Substitutions in a minibinder against an LprI-like domain

A methionine on a loop is the most distinctive residue of this binding site, a hydrophobic side chain just along from an aspartate and an asparagine. Beside that loop, helices present a mix of nonpolar residues and glutamates. The target is a lysozyme inhibitor LprI-like N-terminal domain-containing protein from Sphingomonadales, and the sequence here may be just one domain of it.

Target sequence: MILATLLALAAAAQYPEIDCDNAMAQFELNACAYKEYERADAAMNAQWKVTAAHMKEIDADFDRSQDNRPGYFDTLLAAQRAWLTYRDQHCASEGYTMRGGSAEPMVISGCQTQLTEARTKQLQDLLEEY

The starting design, a helical minibinder of 90 residues: SLKFISDMQALLKRLAAAVKAGEITPAQGLAQIADFIEKRKNQISDQFAKQLRGLVQQNVDAGPNDEDVFRSAVAQLRAYLASRRRKETQ

Structure prediction before any mutation:
Amino acid sequence: MILATLLALAAAAQYPEIDCDNAMAQFELNACAYKEYERADAAMNAQWKVTAAHMKEIDADFDRSQDNRPGYFDTLLAAQRAWLTYRDQHCASEGYTMRGGSAEPMVISGCQTQLTEARTKQLQDLLEEY
Amino acid sequence: SLKFISDMQALLKRLAAAVKAGEITPAQGLAQIADFIEKRKNQISDQFAKQLRGLVQQNVDAGPNDEDVFRSAVAQLRAYLASRRRKETQ
């Protein structure tokens, strides 16, 4: 719909571009930290698609007649869901070091970025092990 | 500059713990941060050094007390160093 597209573009234009190399104001630092989290999250999701697809390929070739435990993809999916919950809760807890202050979102995003980059590495390593 | 970043990250962790334990004051912690930046500025670009000084100074200017100033400065410096490390390892 053209109207929905125009509203999205107008919303994007409401915020001036932040120079994250020189940002000093707390609201800028929060936004820059969130952008880094968004990049890390997107990279993890891209890696997830590759690793998950590989697990499904293994499942298609695996003979479960002698081992009826959950499959490779289902087991990894359960782990990913538990990890997402852990990330959100742990980083909320780290945010409480600045609870109620203007820096709290910056701390949360930084924590999420660090954990998400580590998770992407785990998913990469797991792909290589199979 | 990865060595500077790693050394400064380690310094911030030690100073935050020492201030929390009451082993040093927040003002002493800030002074050690400023001293570290000045003594090692030749390991990093002028812009990098200017940004670090700016983050320290804007907290000194804005903060209502030494503890809030120290905590905010450390949080901002940690975030900036982590971001800088990512850029230097890409």

All structures and outcomes here are computed rather than measured, with each substitution's effect inferred from how a structure prediction model rates the interface. Each trial makes one substitution in the parent, meaning the best design so far, and is compared with it.

Trial 1 is R86Q, on binder helix 4, where R86 forms salt bridges with the target's E36 and E117 and rests against its T113. The variant is far less likely to bind, by the model, and is dropped. The model cannot place it on the target with confidence. Glutamine is shorter and neutral, so the loss of charge pairing is the likely cause.

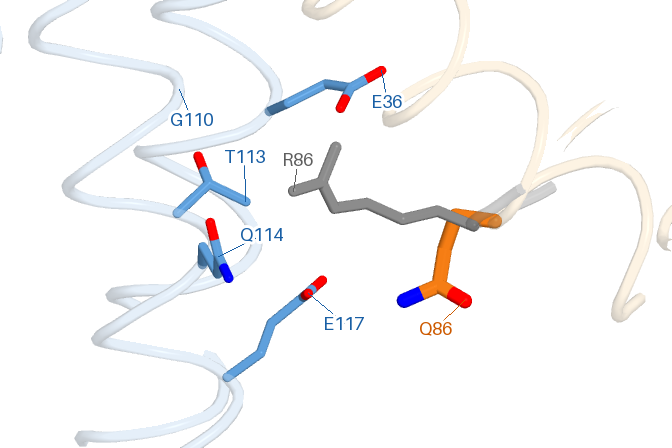
R86Q overlaid on the parent's pose, with the old side chain gray, the new one orange and target residues, including E36, T113 and E117, blue. Here and below, any dashes link polar atoms that lie close in one sampled model; some don't hold up in repeat predictions, and the text doesn't count them.

Trial 2, R86E, replaces the same arginine that bridges target E36 and E117. This is predicted to weaken binding severely, and the parent stays. Again no reliable pose emerges, plausibly because a carboxylate would be repelled by both glutamates.

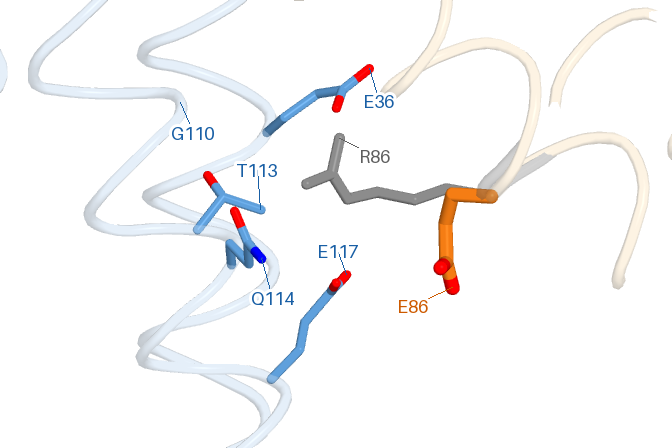
R86E overlaid on the parent's pose, near target E36, T113 and E117.

Trial 3 makes S72T on helix 4, where the serine only grazes target M98. It is predicted to boost binding greatly and becomes the parent. T72 lightly touches target Q26 and M98, while binder Q47 loses its hydrogen bond to target N22. The added methyl may improve the local fit, but these contacts do not explain so large a gain.

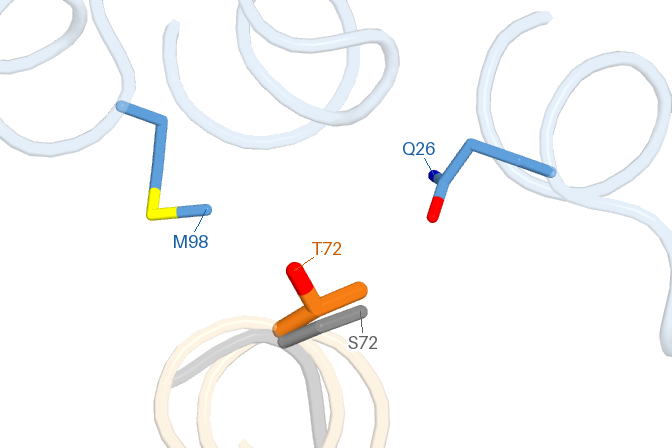
S72T beside target Q26 and M98.

Trial 4 is A17R, at a helix 1 position with no lasting target contact. Predicted binding is about the same, so A17 stays. The arginine finds no partner on the target either, presumably because it lies too far away.

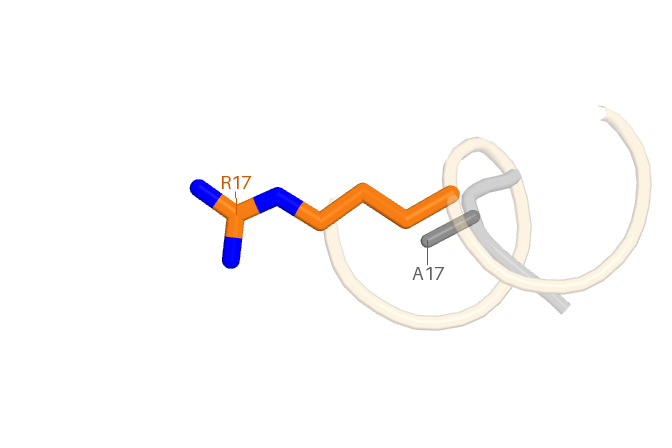
A17R, with no target residue close enough to draw.

Trial 5 tries R86E in the parent carrying T72, where R86 pairs with target E36 and E117 and lies against T113 and E117. The substitution is expected to hurt badly and is discarded. No dependable pose results, which suggests that T72 cannot offset a charge reversal at this acidic patch.

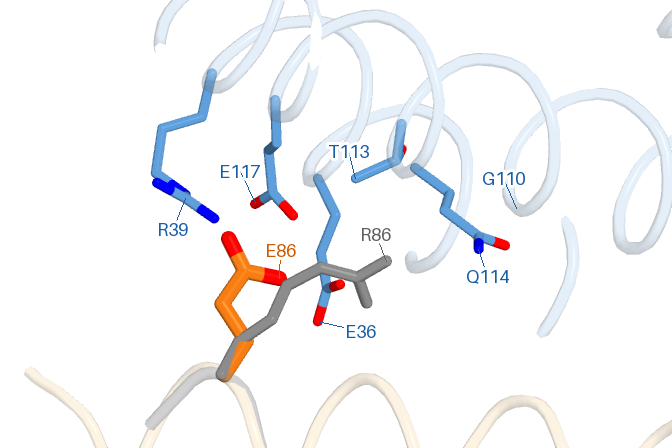
R86E overlaid on the parent's pose, near target E36, R39, T113 and E117.

Trial 6 makes L55N on helix 3, where the leucine sits against the target's loop methionine, M24. By the model, this variant is less likely to bind, so L55 stays. N55 hardly reaches M24, although binder Q51 now leans on it. A polar amide is probably a poorer partner for methionine than a branched hydrocarbon.

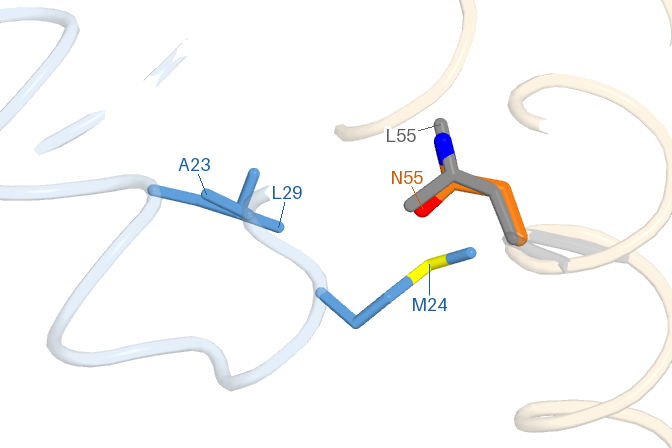
L55N beside target A23, M24 and L29.

Trial 7 is G54V, at the neighbouring glycine, which just brushes target M24. It is predicted to diminish binding and is not kept. V54 presses against M24, binder L55 shifts from M24 to target L29, and binder Q47 regains its hydrogen bond to target N22. The valine seems to displace the leucine from a better arrangement, so a new contact need not be a net gain.

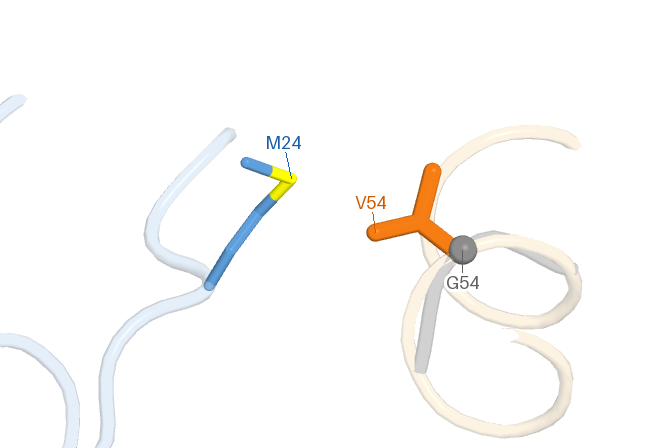
G54V beside target M24.

Trial 8, N59A, changes a helix 3 residue that has no consistent contact with the target. The prediction hardly moves, and the parent is unchanged. A59 makes no stable contact either. The hydrogen bond from binder Q47 to target N22 reappears, apparently to little effect.

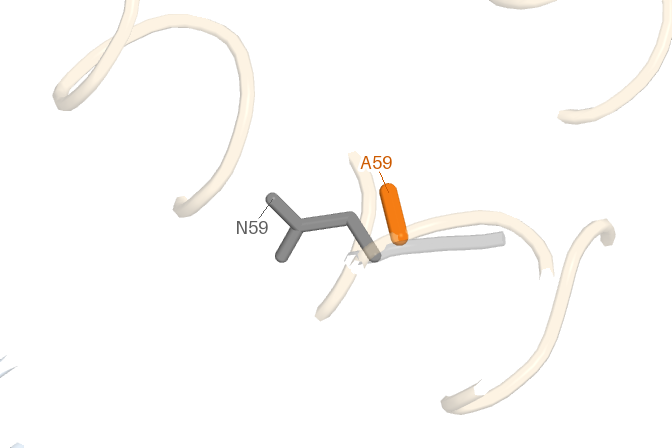
N59A, with no target residue close enough to draw.

Trial 9 makes Y80V on helix 4, where the tyrosine skims target D21. This is predicted to strengthen binding, and V80 joins T72 in the parent. The valine lightly touches target L29, while binder Q47 gains packing against target D21 and a hydrogen bond to N22. Removing a bulky ring that made little contact may let the target loop settle against the binder.

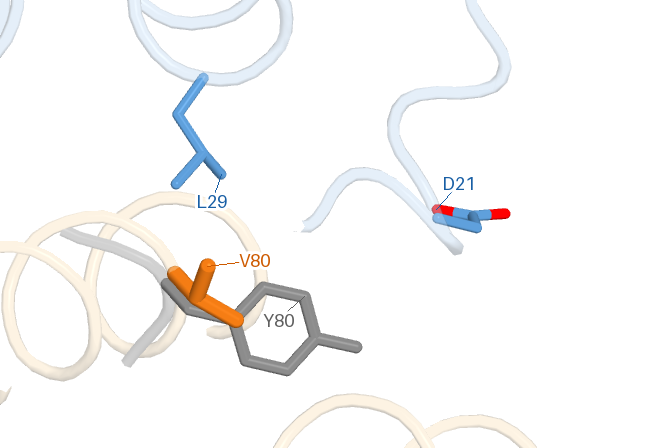
Y80V beside target D21 and L29.

Trial 10 is Q58E on helix 3. Q58 lies against target M24 and hydrogen bonds to its backbone. The substitution is expected to hurt, so it is dropped. E58 holds no contact with the target. Glutamate has nearly the same shape but is charged and cannot donate a hydrogen bond, which suggests that the amide matters.

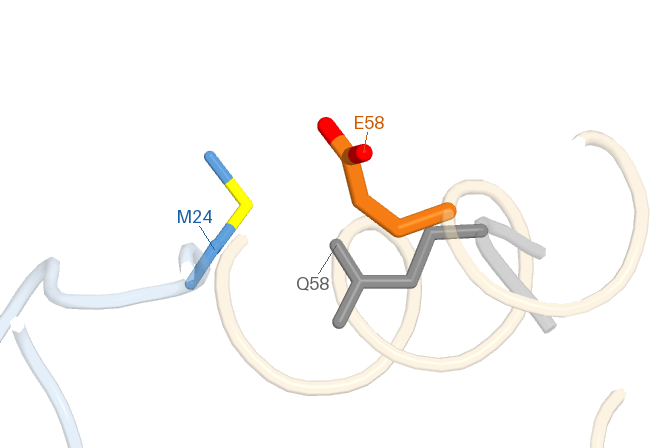
Q58E beside target M24.

Trial 11, Q51N, shortens a helix 3 side chain that rests on target N22 and hydrogen bonds to the backbone of target A23. Predicted binding weakens, and Q51 stays. N51 bonds instead to N22 and the backbone of target D21, while binder Q47 loses both its packing and its backbone bond with D21. The shorter amide probably engages the loop in a less favorable geometry.

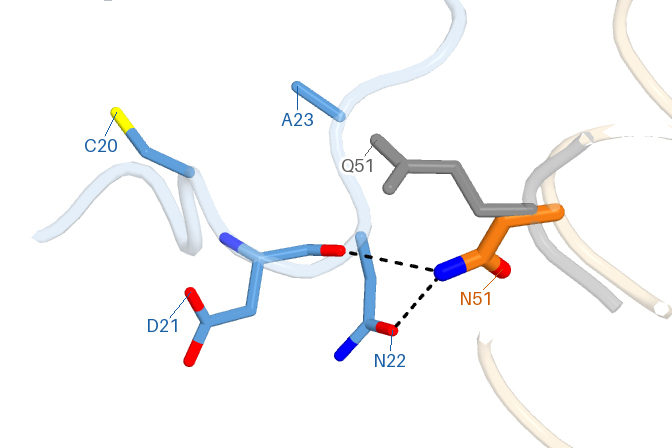
Q51N beside target C20, D21, N22 and A23.

Trial 12 is Q58F, replacing the glutamine that packs against target M24 and bonds to its backbone. The model makes this variant less likely to bind, and it is set aside. Aromatic rings often pair well with methionine, but F58 makes no lasting contact. Like glutamate, it lacks a side-chain donor, which again points to the backbone hydrogen bond.

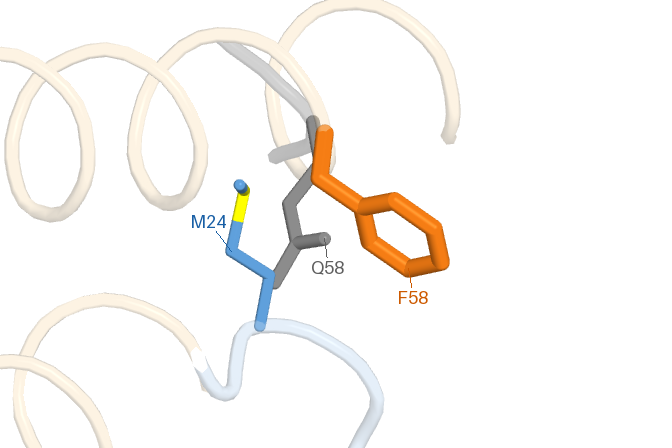
Q58F beside target M24.

Trial 13 makes Q76N on helix 4, where Q76 hydrogen bonds to target Q26 and nestles against target L29 and M106. This is predicted to diminish binding, so the parent keeps Q76. N76 has the same partners, so the contacts alone do not explain the loss. A side chain shorter by a methylene may reach them less comfortably.

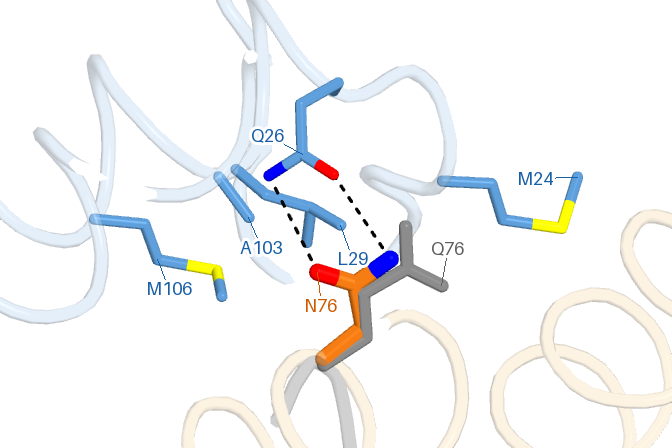
Q76N among target residues including Q26, L29 and M106.

Trial 14 is Q47N on helix 3. In this parent, Q47 lies against target D21 and hydrogen bonds to its backbone and to target N22. The substitution is expected neither to help nor to hurt, and is not carried forward. N47 keeps only a glancing contact with N22. Since the contacts of Q47 also come and go in other variants, they probably contribute little.

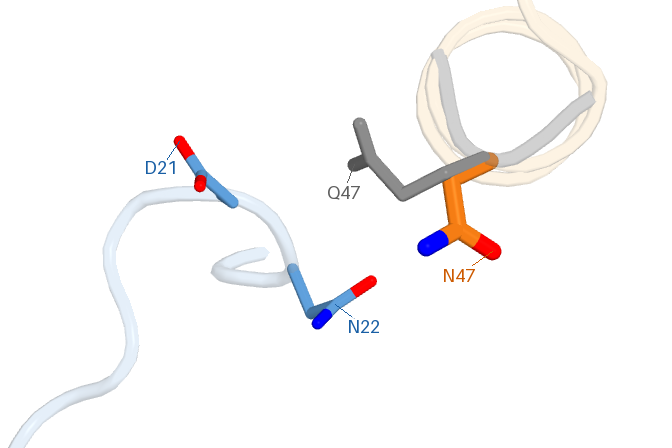
Q47N beside target D21 and N22.

Trial 15, R86A, trims away the side chain that pairs with target E36 and E117 and touches T113. It is predicted to weaken binding, and R86 stays. A86 has no stable target contact. Alanine brings no repulsion, so losing the arginine's interactions appears costly in itself. The drop is smaller than with glutamine or glutamate, though those were tried in different parents.

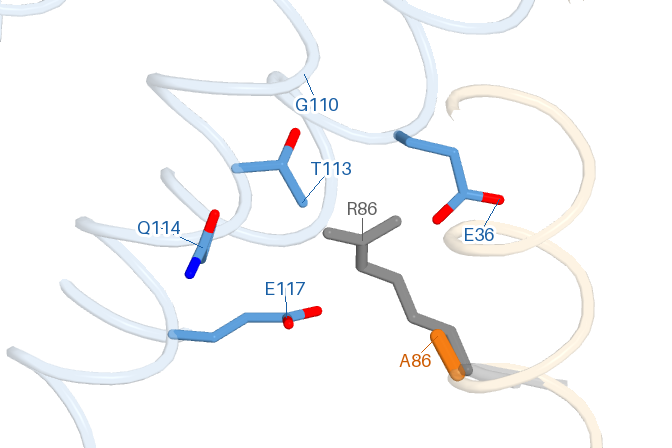
R86A near target E36, T113 and E117.

Trial 16 makes A31S on helix 2, where the alanine does not engage the target. The variant is about as likely to bind as the parent, by the model, and A31 stays. The serine also has no target partner, consistent with a position outside the interface.

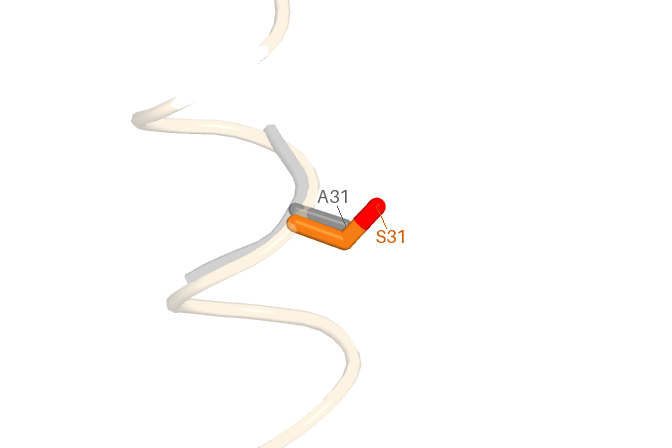
A31S, with no target residue close enough to draw.

Trial 17 is A79F on helix 4, where the alanine contacts target M106. The substitution is expected to help, and F79 enters the parent alongside T72 and V80. The ring keeps M106 and also reaches target L29, C32, A33 and E36. It likely covers a largely nonpolar patch that a methyl group leaves unfilled.

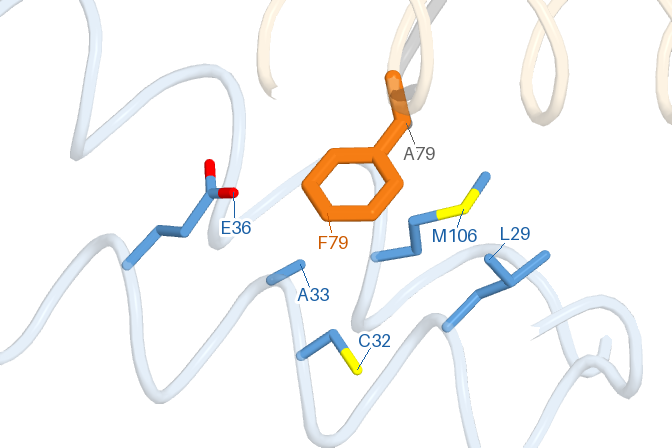
A79F among target L29, C32, A33, E36 and M106.

Trial 18, F79R, replaces that ring where it meets target L29, C32, A33, E36 and M106. Predicted binding falls sharply, so F79 stays. R79 forms a salt bridge with E36, bonds to the backbone of C32 and lies against C32, A33 and M106, but loses L29. The new polar bonds probably fail to repay the cost of putting a charge on a nonpolar surface.

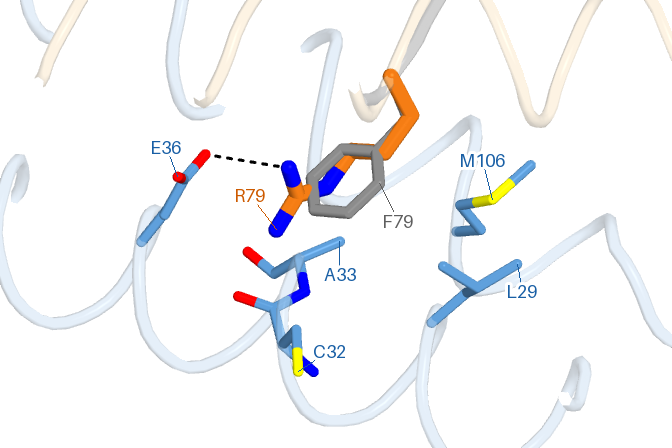
F79R among target L29, C32, A33, E36 and M106.

Trial 19 is L55K, at the leucine resting on target M24. The variant is much less likely to bind, by the model, and is discarded. K55 contacts target M24 and L29 and bonds to the backbones of A23 and M24. Binder Q51 trades its hold on target N22 and A23 for a bond to the D21 backbone, and binder Q47 stops packing against D21. As with asparagine, a polar group seems ill suited here, and lysine may also compete with Q51 for the loop.

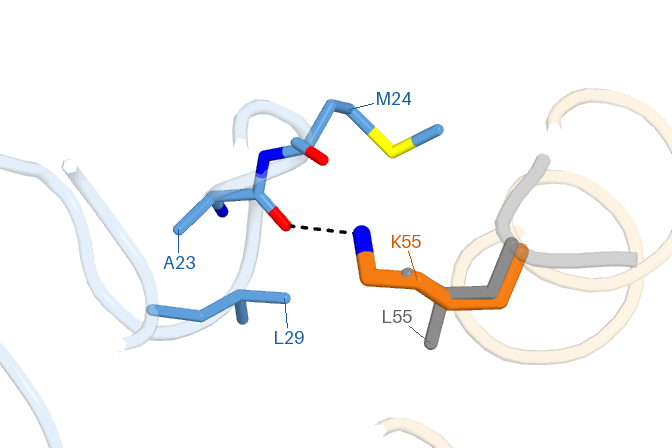
L55K beside target A23, M24 and L29.

The best design overall carries S72T, A79F and Y80V. By the model, it is far more likely to bind than the starting design, and its interface is predicted with confidence.

Final sequence: SLKFISDMQALLKRLAAAVKAGEITPAQGLAQIADFIEKRKNQISDQFAKQLRGLVQQNVDAGPNDEDVFRTAVAQLRFVLASRRRKETQ

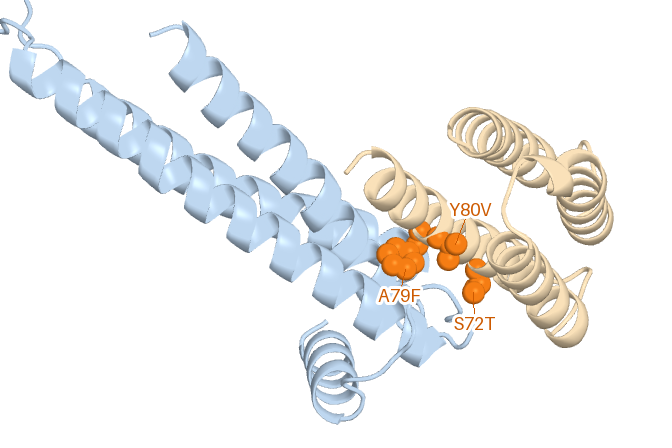
The final complex, with the target pale blue, the binder pale orange and the side chains that differ from the start as orange spheres.

Against the target's helices, the predictions favor arginine at binder position 86 to pair with target E36 and E117, phenylalanine at 79 to cover the patch around target L29, A33 and M106, and glutamine at 76 to reach target Q26. They also prefer threonine to serine at 72 and valine to tyrosine at 80, although neither makes much contact. Binder R71, S83 and K87 add modelled polar bonds to target T97, E36 and D21, respectively, but no trial tests their importance.

Along the target's loop, the predictions favor leucine at binder position 55 against target M24, glycine at 54 to leave it room, and glutamines at 51 and 58 to bond to the loop backbone. They argue against removing or reversing the charge at 86, putting a polar residue at 55 or arginine at 79, adding bulk at 54, shortening the glutamines at 51 and 76, or giving up the amide at 58. On this target, extra hydrogen bonds are not expected to compensate for replacing a well-placed hydrophobic side chain with a charged one.